# A minibinder at the methionine-rich face of an SCP2 domain

The starting design is a 63-residue minibinder whose three helices and first loop sit against a largely helical face of an SCP2 domain-containing protein from Myxococcia.

Target sequence: MKSVAEFFEKFEKRAAENTDAATAPNAVYQFNITGDGGGEWNLDLKKGKTSEFVSTGTHGSPGATITVSAEDWLGMINGSLNPMQAFMSGKIKIEGDMTLAMSLQQVMNLAQD

Starting binder: SLSEEEIIRKLQNAPFSPDALREALEEYEKAGRRSPRLRRIVEKFRRVYRKMKAAEEEALRRQ

In silico complex, binder last:
């Protein structure tokens, strides 16, 4: 994975191929990705969704908001940064329902080979 | 029982979930090892574990 945008594009495609797995969290995630290559994305993973999982911008009522740099996000996706270590060192800020962040690894695996 | 380094590795490589931390913390308690270094590392992860459990309890109340 070379860019944050590429991750979210791949996630949309993979979620559409496996909607039961994609909507297991039954929630909306907001991602505020800082730094070069960052931006705002939201994932609508509520049960019943079959398409349009990913949108750019800020959602009005997310269950959880995750703030992290583009470099650290890609590091976690590419395996060079362990998510538990990133959280412990303050690289990830989680607002809202932390249990949704705990479910996120399974969701992120959909965009990985 | 696990060695000090095995406990540290289990904690540091744990998935971001309370079950993974609980398992590693239980191994720490079972081993009985109390080195100052190990205690400091374990306490950091115990704080994270407590945050995770509190979040689970809050989520259950919303159901």
């Amino acid at each position: 994975m070379k860019s944050v945008a590429e991750f979210f594009e791949k996630f949309e495609k993979r979620a559409a191929e496996n909607t039961d797995a994609a909507t297991a969290p039954n929630a909306v995630y907001q991602f505020n990705i800082t730094g070069d290559g960052g931006g705002e994305w939201n994932l609508d993973l509520k049960k019943g969704k079959t398409s349009e999982f990913v949108s750019t911008g800020t959602h009005g009522s997310p269950g959880a908001t995750i703030t992290v740099s583009a470099e650290d996000w890609l590091g976690m996706i590419n395996g060079s940064l362990n998510p538990m270590q990133a959280f412990m060192s303050g690289k990830i800020k989680i607002e809202g329902d932390m249990t949704l962040a705990m479910s996120l690894q399974q969701v992120m695996n959909l965009a990985q080979d | 029982s696990l060695s000090e380094e095995e406990i540290i590795r289990k904690l540091q490589n744990a998935p971001f979930s309370p079950d993974a931390l609980r398992e590693a913390l239980e191994e720490y308690e079972k081993a009985g090892r109390r080195s100052p270094r190990l205690r400091r590392i374990v306490e950091k992860f115990r704080r994270v574990y407590r945050k995770m459990k509190a979040a689970e309890e809050e989520a259950l109340r919303r159901q």

Binder F16 reaches from the loop into a hydrophobic patch formed by target M84, F87, I94, M98, A101 and M102. Helix 3 lays F45, V48, M52 and A55 across this face, and its R62 forms a salt bridge with target D97. From helix 2, P18 meets target M102 and L21 meets M84, while Q12 in helix 1 rests against target Q85.

All structures here are predicted, and the binding outcomes are computed from them rather than measured. Each mutant is made from the best design so far, the working design, and compared with it. Residues mentioned with numbers up to 63 are the binder's, and higher numbers are the target's.

## Helix 3 and the methionines

Q: In helix 3, K44 grazes target M88, and F45 lies against M84 and M88. What do K44R and F45Y do together?

A: They are predicted to boost binding, and both enter the working design. R44 still only grazes M88, while Y45 keeps both methionine contacts and adds a hydrogen bond to Q85. The new hydroxyl is a plausible cause, though neither edit is tested alone.

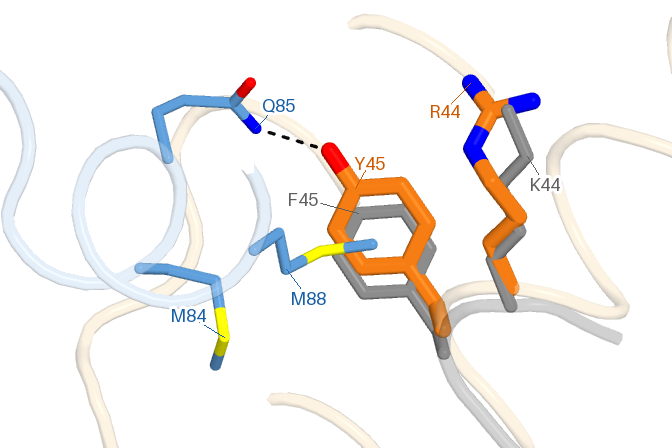
F45Y and K44R are shown with old side chains in gray, new ones in orange, and target M84, Q85 and M88 in blue. Only one of the repeated predictions is pictured each time, with dashes for its possible hydrogen bonds; a bond that most other predictions lack is treated as absent in the text.

Q: Y45 now contacts target M84, Q85 and M88, and A55, farther along the helix, meets M98. What follows from Y45F with A55E?

A: The result is a large predicted loss, and the mutant cannot be placed reliably on the target. Removing the hydroxyl and putting a charge beside a methionine could each contribute.

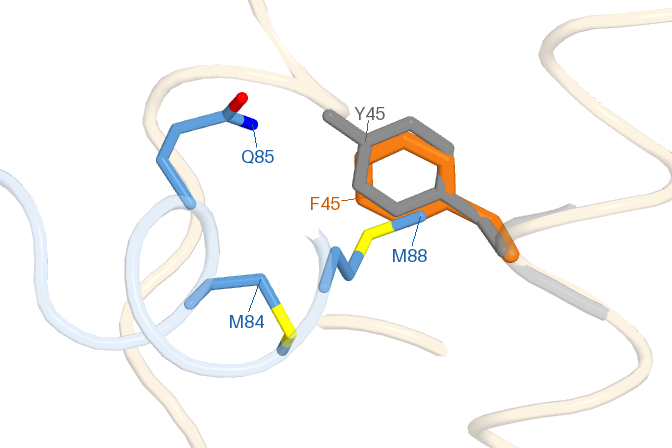
Y45F is overlaid on the earlier design's pose, with target M84, Q85 and M88.

## The loop and its flanks

Q: Q12 lies against target Q85 and makes a backbone hydrogen bond to it, loop residue A14 brushes N82 and M84, and P18 rests on M102. How does a mutant with Q12E, A14I and P18A fare?

A: It gives a predicted gain, and all three edits carry forward. E12 stays against Q85 without the hydrogen bond, the I14 backbone bonds to N82, and A18 hardly reaches M102. Elsewhere, R44 settles against M88 and E56 against M102. This suggests a small shift in seating that cannot be credited to any one edit.

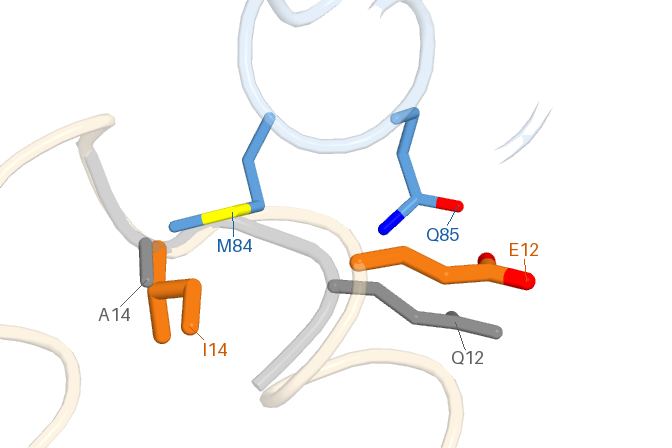
Q12E and A14I appear with target M84 and Q85.

## Helix 3 facing M84 and M98

Q: A55 now sits in faint contact with target M98 and T99. What does A55L do alone?

A: It is predicted to diminish binding sharply. No dependable bound structure emerges. Leucine usually suits methionine neighbors, so the likely problem is a lack of room where the helix passes the target.

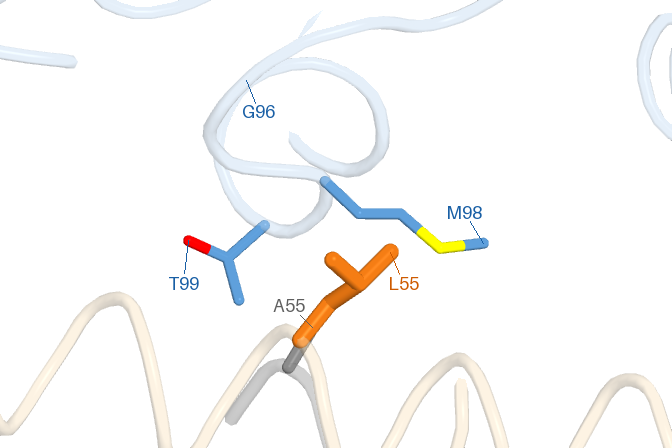
A55L is superimposed on the earlier pose, beside target G96, M98 and T99.

Q: Y45 contacts target M84, Q85 and M88, A55 skims M98 and T99, and E56 leans on T99 and M102. What about Y45E, A55S and E56R?

A: Predicted binding falls steeply, and the mutant's placement is uncertain. Trading an aromatic ring for a carboxylate between methionines seems costly, but the serine or the charge reversal at 56 may also matter.

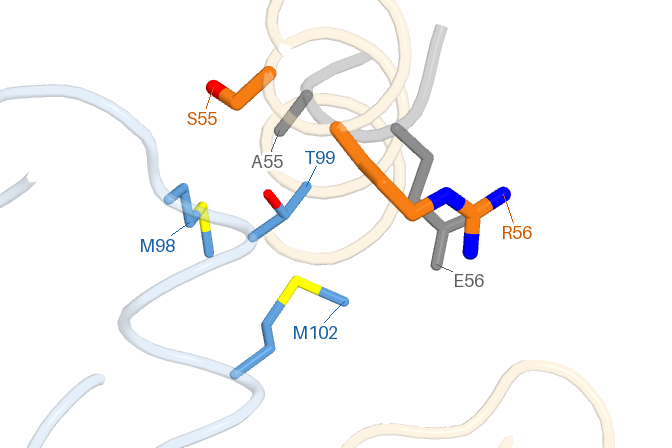
E56R and A55S are laid over the earlier pose, with target M98, T99 and M102.

## Around target M84, Q85 and M88

Q: E12 rests against target Q85, and loop residue S17 just reaches M84. What happens with E12Y and S17L?

A: The pair brings a large predicted loss. Without a trustworthy complex, one can only infer that bulkier, less polar side chains fit poorly at one or both sites.

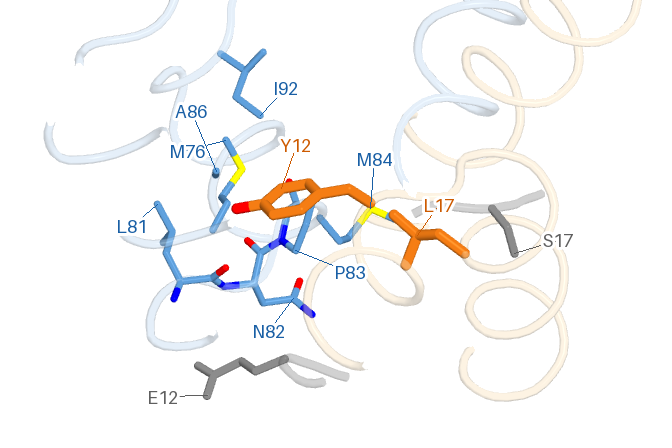
E12Y and S17L are mapped onto the earlier pose, among target M76, L81, N82, P83, M84, A86 and I92.

Q: In helix 3, Y45 spans target M84 and M88 while bonding to Q85, and K51 lies along M98. How do Y45R and K51I change things?

A: They are predicted to diminish binding greatly, leaving the new contacts unresolved. Arginine can donate hydrogen bonds but probably cannot replace the ring's fit against the methionines. The effect of K51I is not separable.

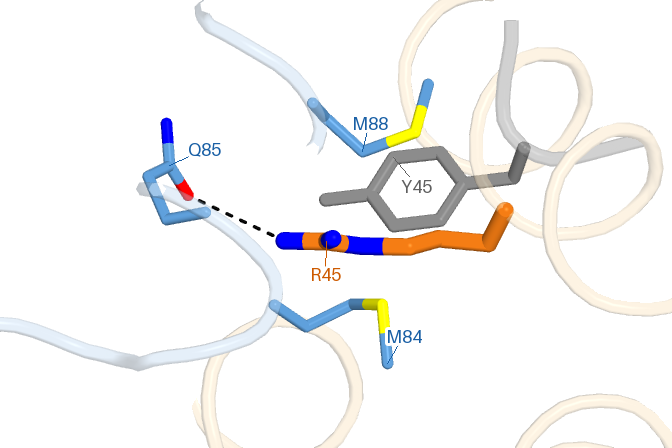
Y45R is shown with target M84, Q85 and M88.

Q: L11 in helix 1 makes only glancing contact with target Q85. What is the effect of L11S?

A: This single edit causes a large predicted loss, with no convincing bound arrangement. So slight a contact does not explain it. Leucine may instead support the binder's own fold, which small, polar serine would do poorly.

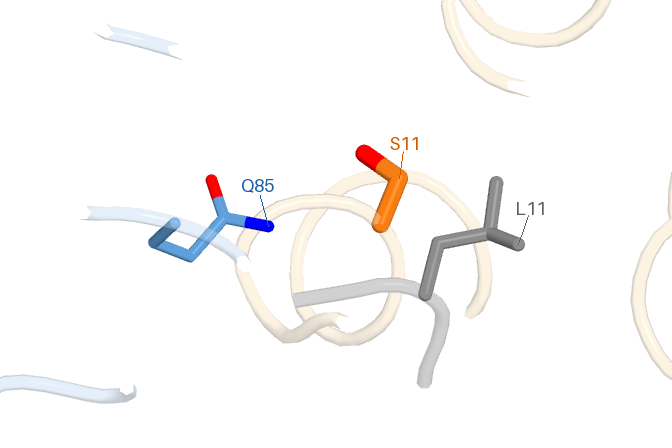
L11S is overlaid on the earlier pose, next to target Q85.

Q: R44 lies against target M88 and hydrogen-bonds to its backbone. How does R44L compare?

A: Binding is predicted to diminish markedly, and the binder finds no reliable position. Leucine offers hydrophobic surface, but it lacks the reach, charge and hydrogen-bond donors of arginine or the original lysine, which may be what this site needs.

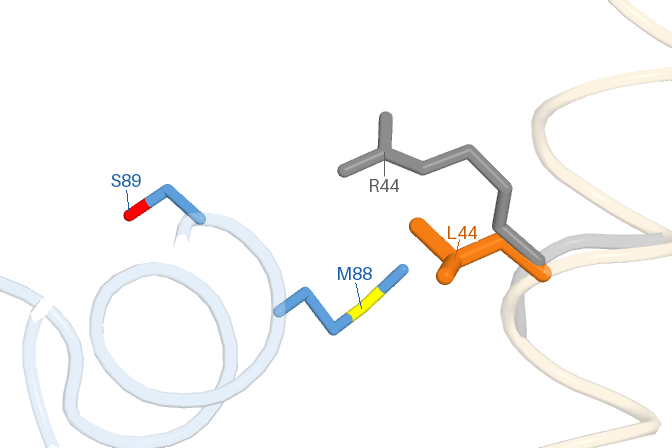
R44L is set on the earlier pose, with target M88 and S89.

Q: L21 in helix 2 and Y45 both press on target M84, and Y45 also contacts Q85 and M88. What comes of L21I with Y45R?

A: A large predicted loss follows, without a dependable model of the interface. Both mutants carrying R45 fare badly, which fits a need for the ring, although each has a second edit. Here, β-branched isoleucine could also disturb helix 2.

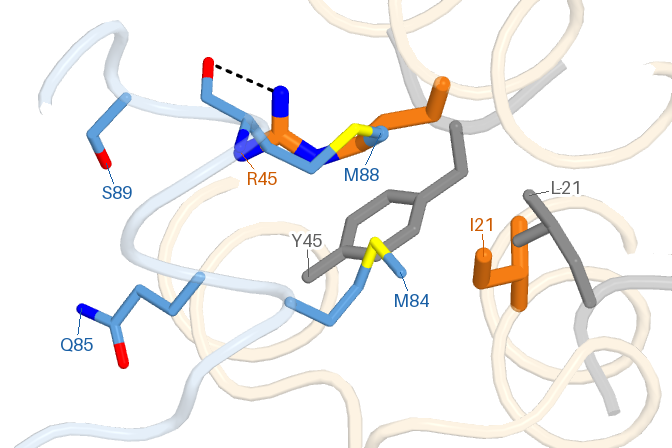
Y45R and L21I appear with target M84, Q85, M88 and S89.

## Across the three helices

Q: E12 meets target Q85, N13 grazes N82, and M52 in helix 3 nestles against M98 and M102. What do E12L, N13L and M52W do?

A: Together they are predicted to diminish binding heavily, and no clear placement results. Tryptophan may crowd the methionines, or the leucines may be poor partners for the polar N82 and Q85.

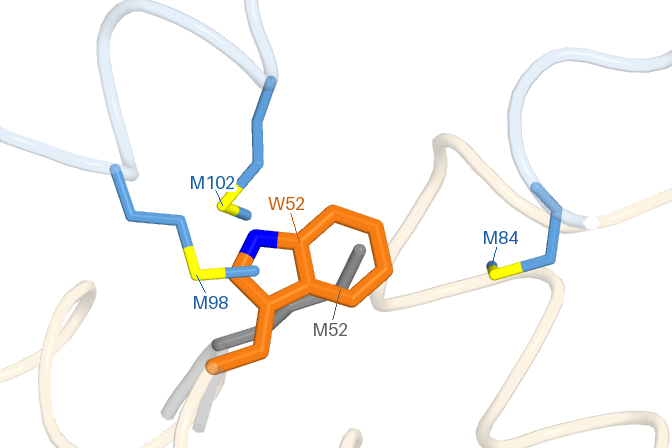
M52W is superimposed on the earlier pose, with target M84, M98 and M102.

Q: G32 in helix 2 has no consistent contact with the target. What does G32A do?

A: It is predicted to boost binding and joins the working design. A32 has no lasting target contact either, so contacts do not explain the gain. Alanine favors helices more than glycine does and may steady the fold.

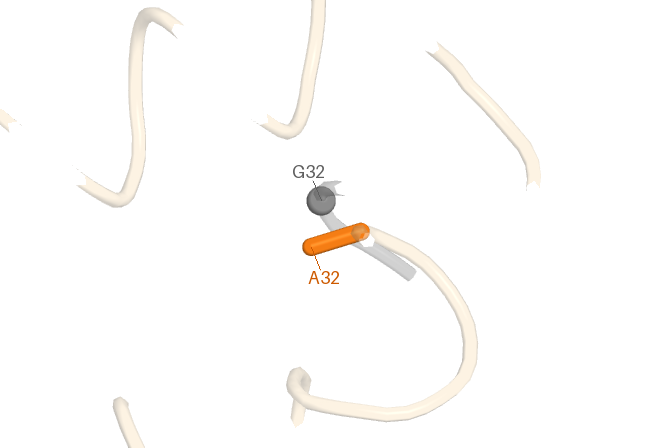
G32A is shown with no target residue near enough to draw.

Q: A18 in helix 2 lightly touches target M102, and R44 rests on M88. How do A18T and R44M fare?

A: They produce a large predicted loss and an unreliable complex. Methionine, like leucine, removes the positive charge at 44, which fits the earlier result there, but threonine may share the blame.

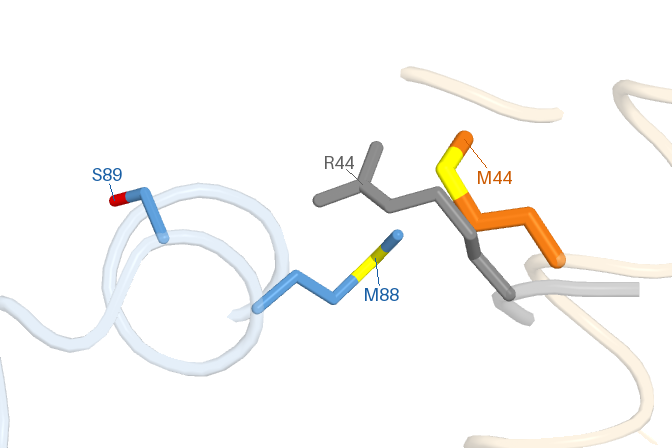
R44M is drawn with target M88 and S89.

Q: N13 brushes target N82, R44 contacts M88, and A55 sits against M98. What is expected from N13W, R44M and A55V?

A: The predicted loss is large, with no secure placement. The uncharged residue at 44 and the bigger one at 55 echo R44L and A55L, so the tryptophan need not be responsible.

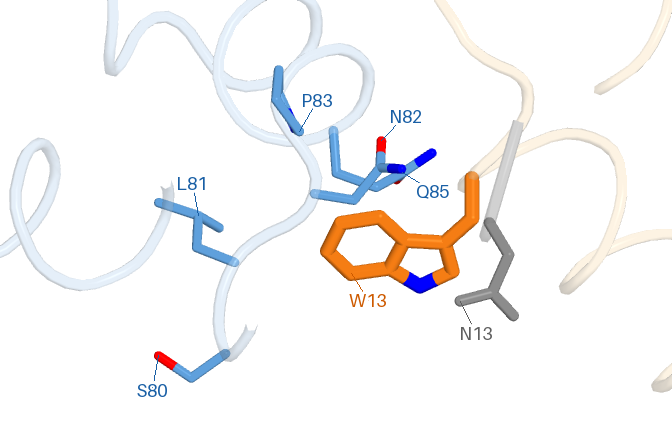
N13W is laid over the earlier pose, near target S80, L81, N82, P83 and Q85.

## The partners of target Q85

Q: E12 lies against target Q85. What happens with E12V alone?

A: Valine is predicted to diminish binding severely, and its contacts cannot be established. Glutamine and glutamate both fit here, whereas every mutant with tyrosine, leucine or valine loses ground. A flexible polar side chain probably suits this spot.

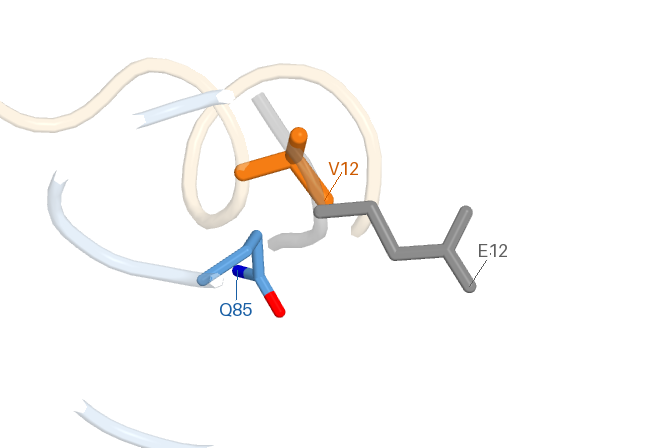
E12V is shown beside target Q85.

Q: R9 in helix 1 and E58 in helix 3 make no persistent target contact, while Y45 engages M84, Q85 and M88. What do R9E, Y45F and E58R do?

A: They give a predicted loss, though a less drastic one. E9 and R58 remain without steady partners, and F45 keeps M88 but loses M84 and the Q85 hydrogen bond. The hydroxyl may help position the ring, although the charge reversals could also contribute.

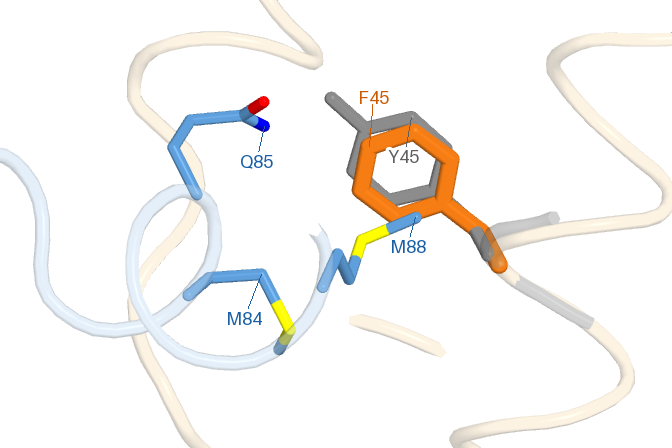
Y45F appears with target M84, Q85 and M88.

## The whole interface

The best design overall carries Q12E, A14I, P18A, G32A, K44R and F45Y. It shows a large predicted gain over the start, and its interface is modelled with confidence.

Final binder: SLSEEEIIRKLENIPFSADALREALEEYEKAARRSPRLRRIVERYRRVYRKMKAAEEEALRRQ

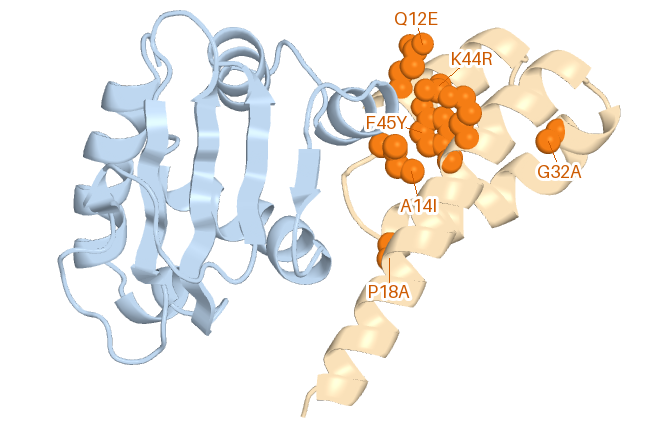
The final complex shows the target in pale blue, the binder in pale orange, and side chains that differ from the start as orange spheres.

The predictions favor hydrophobic cover for the target's methionine-rich face. Binder F16 lies against M84, F87, I94 and M102, supported by I14 and L21 on M84, V48 on F87 and M88, and M52 on M102. K51 and E56 flank the patch, and R62 pairs with target D97. F16, V48 and R62 are never edited, so their importance rests on modelled contacts alone.

Around that center, the predictions favor tyrosine at 45 for both packing and a hydrogen bond to Q85, a long basic side chain at 44, a flexible polar one at 12, and small alanine at 55. They also favor L11 and A32, perhaps for the fold's sake. They disfavor hydrophobic replacements at 12 and 44, extra bulk at 55, serine at 11 and, judging from combined edits only, a charge at 45.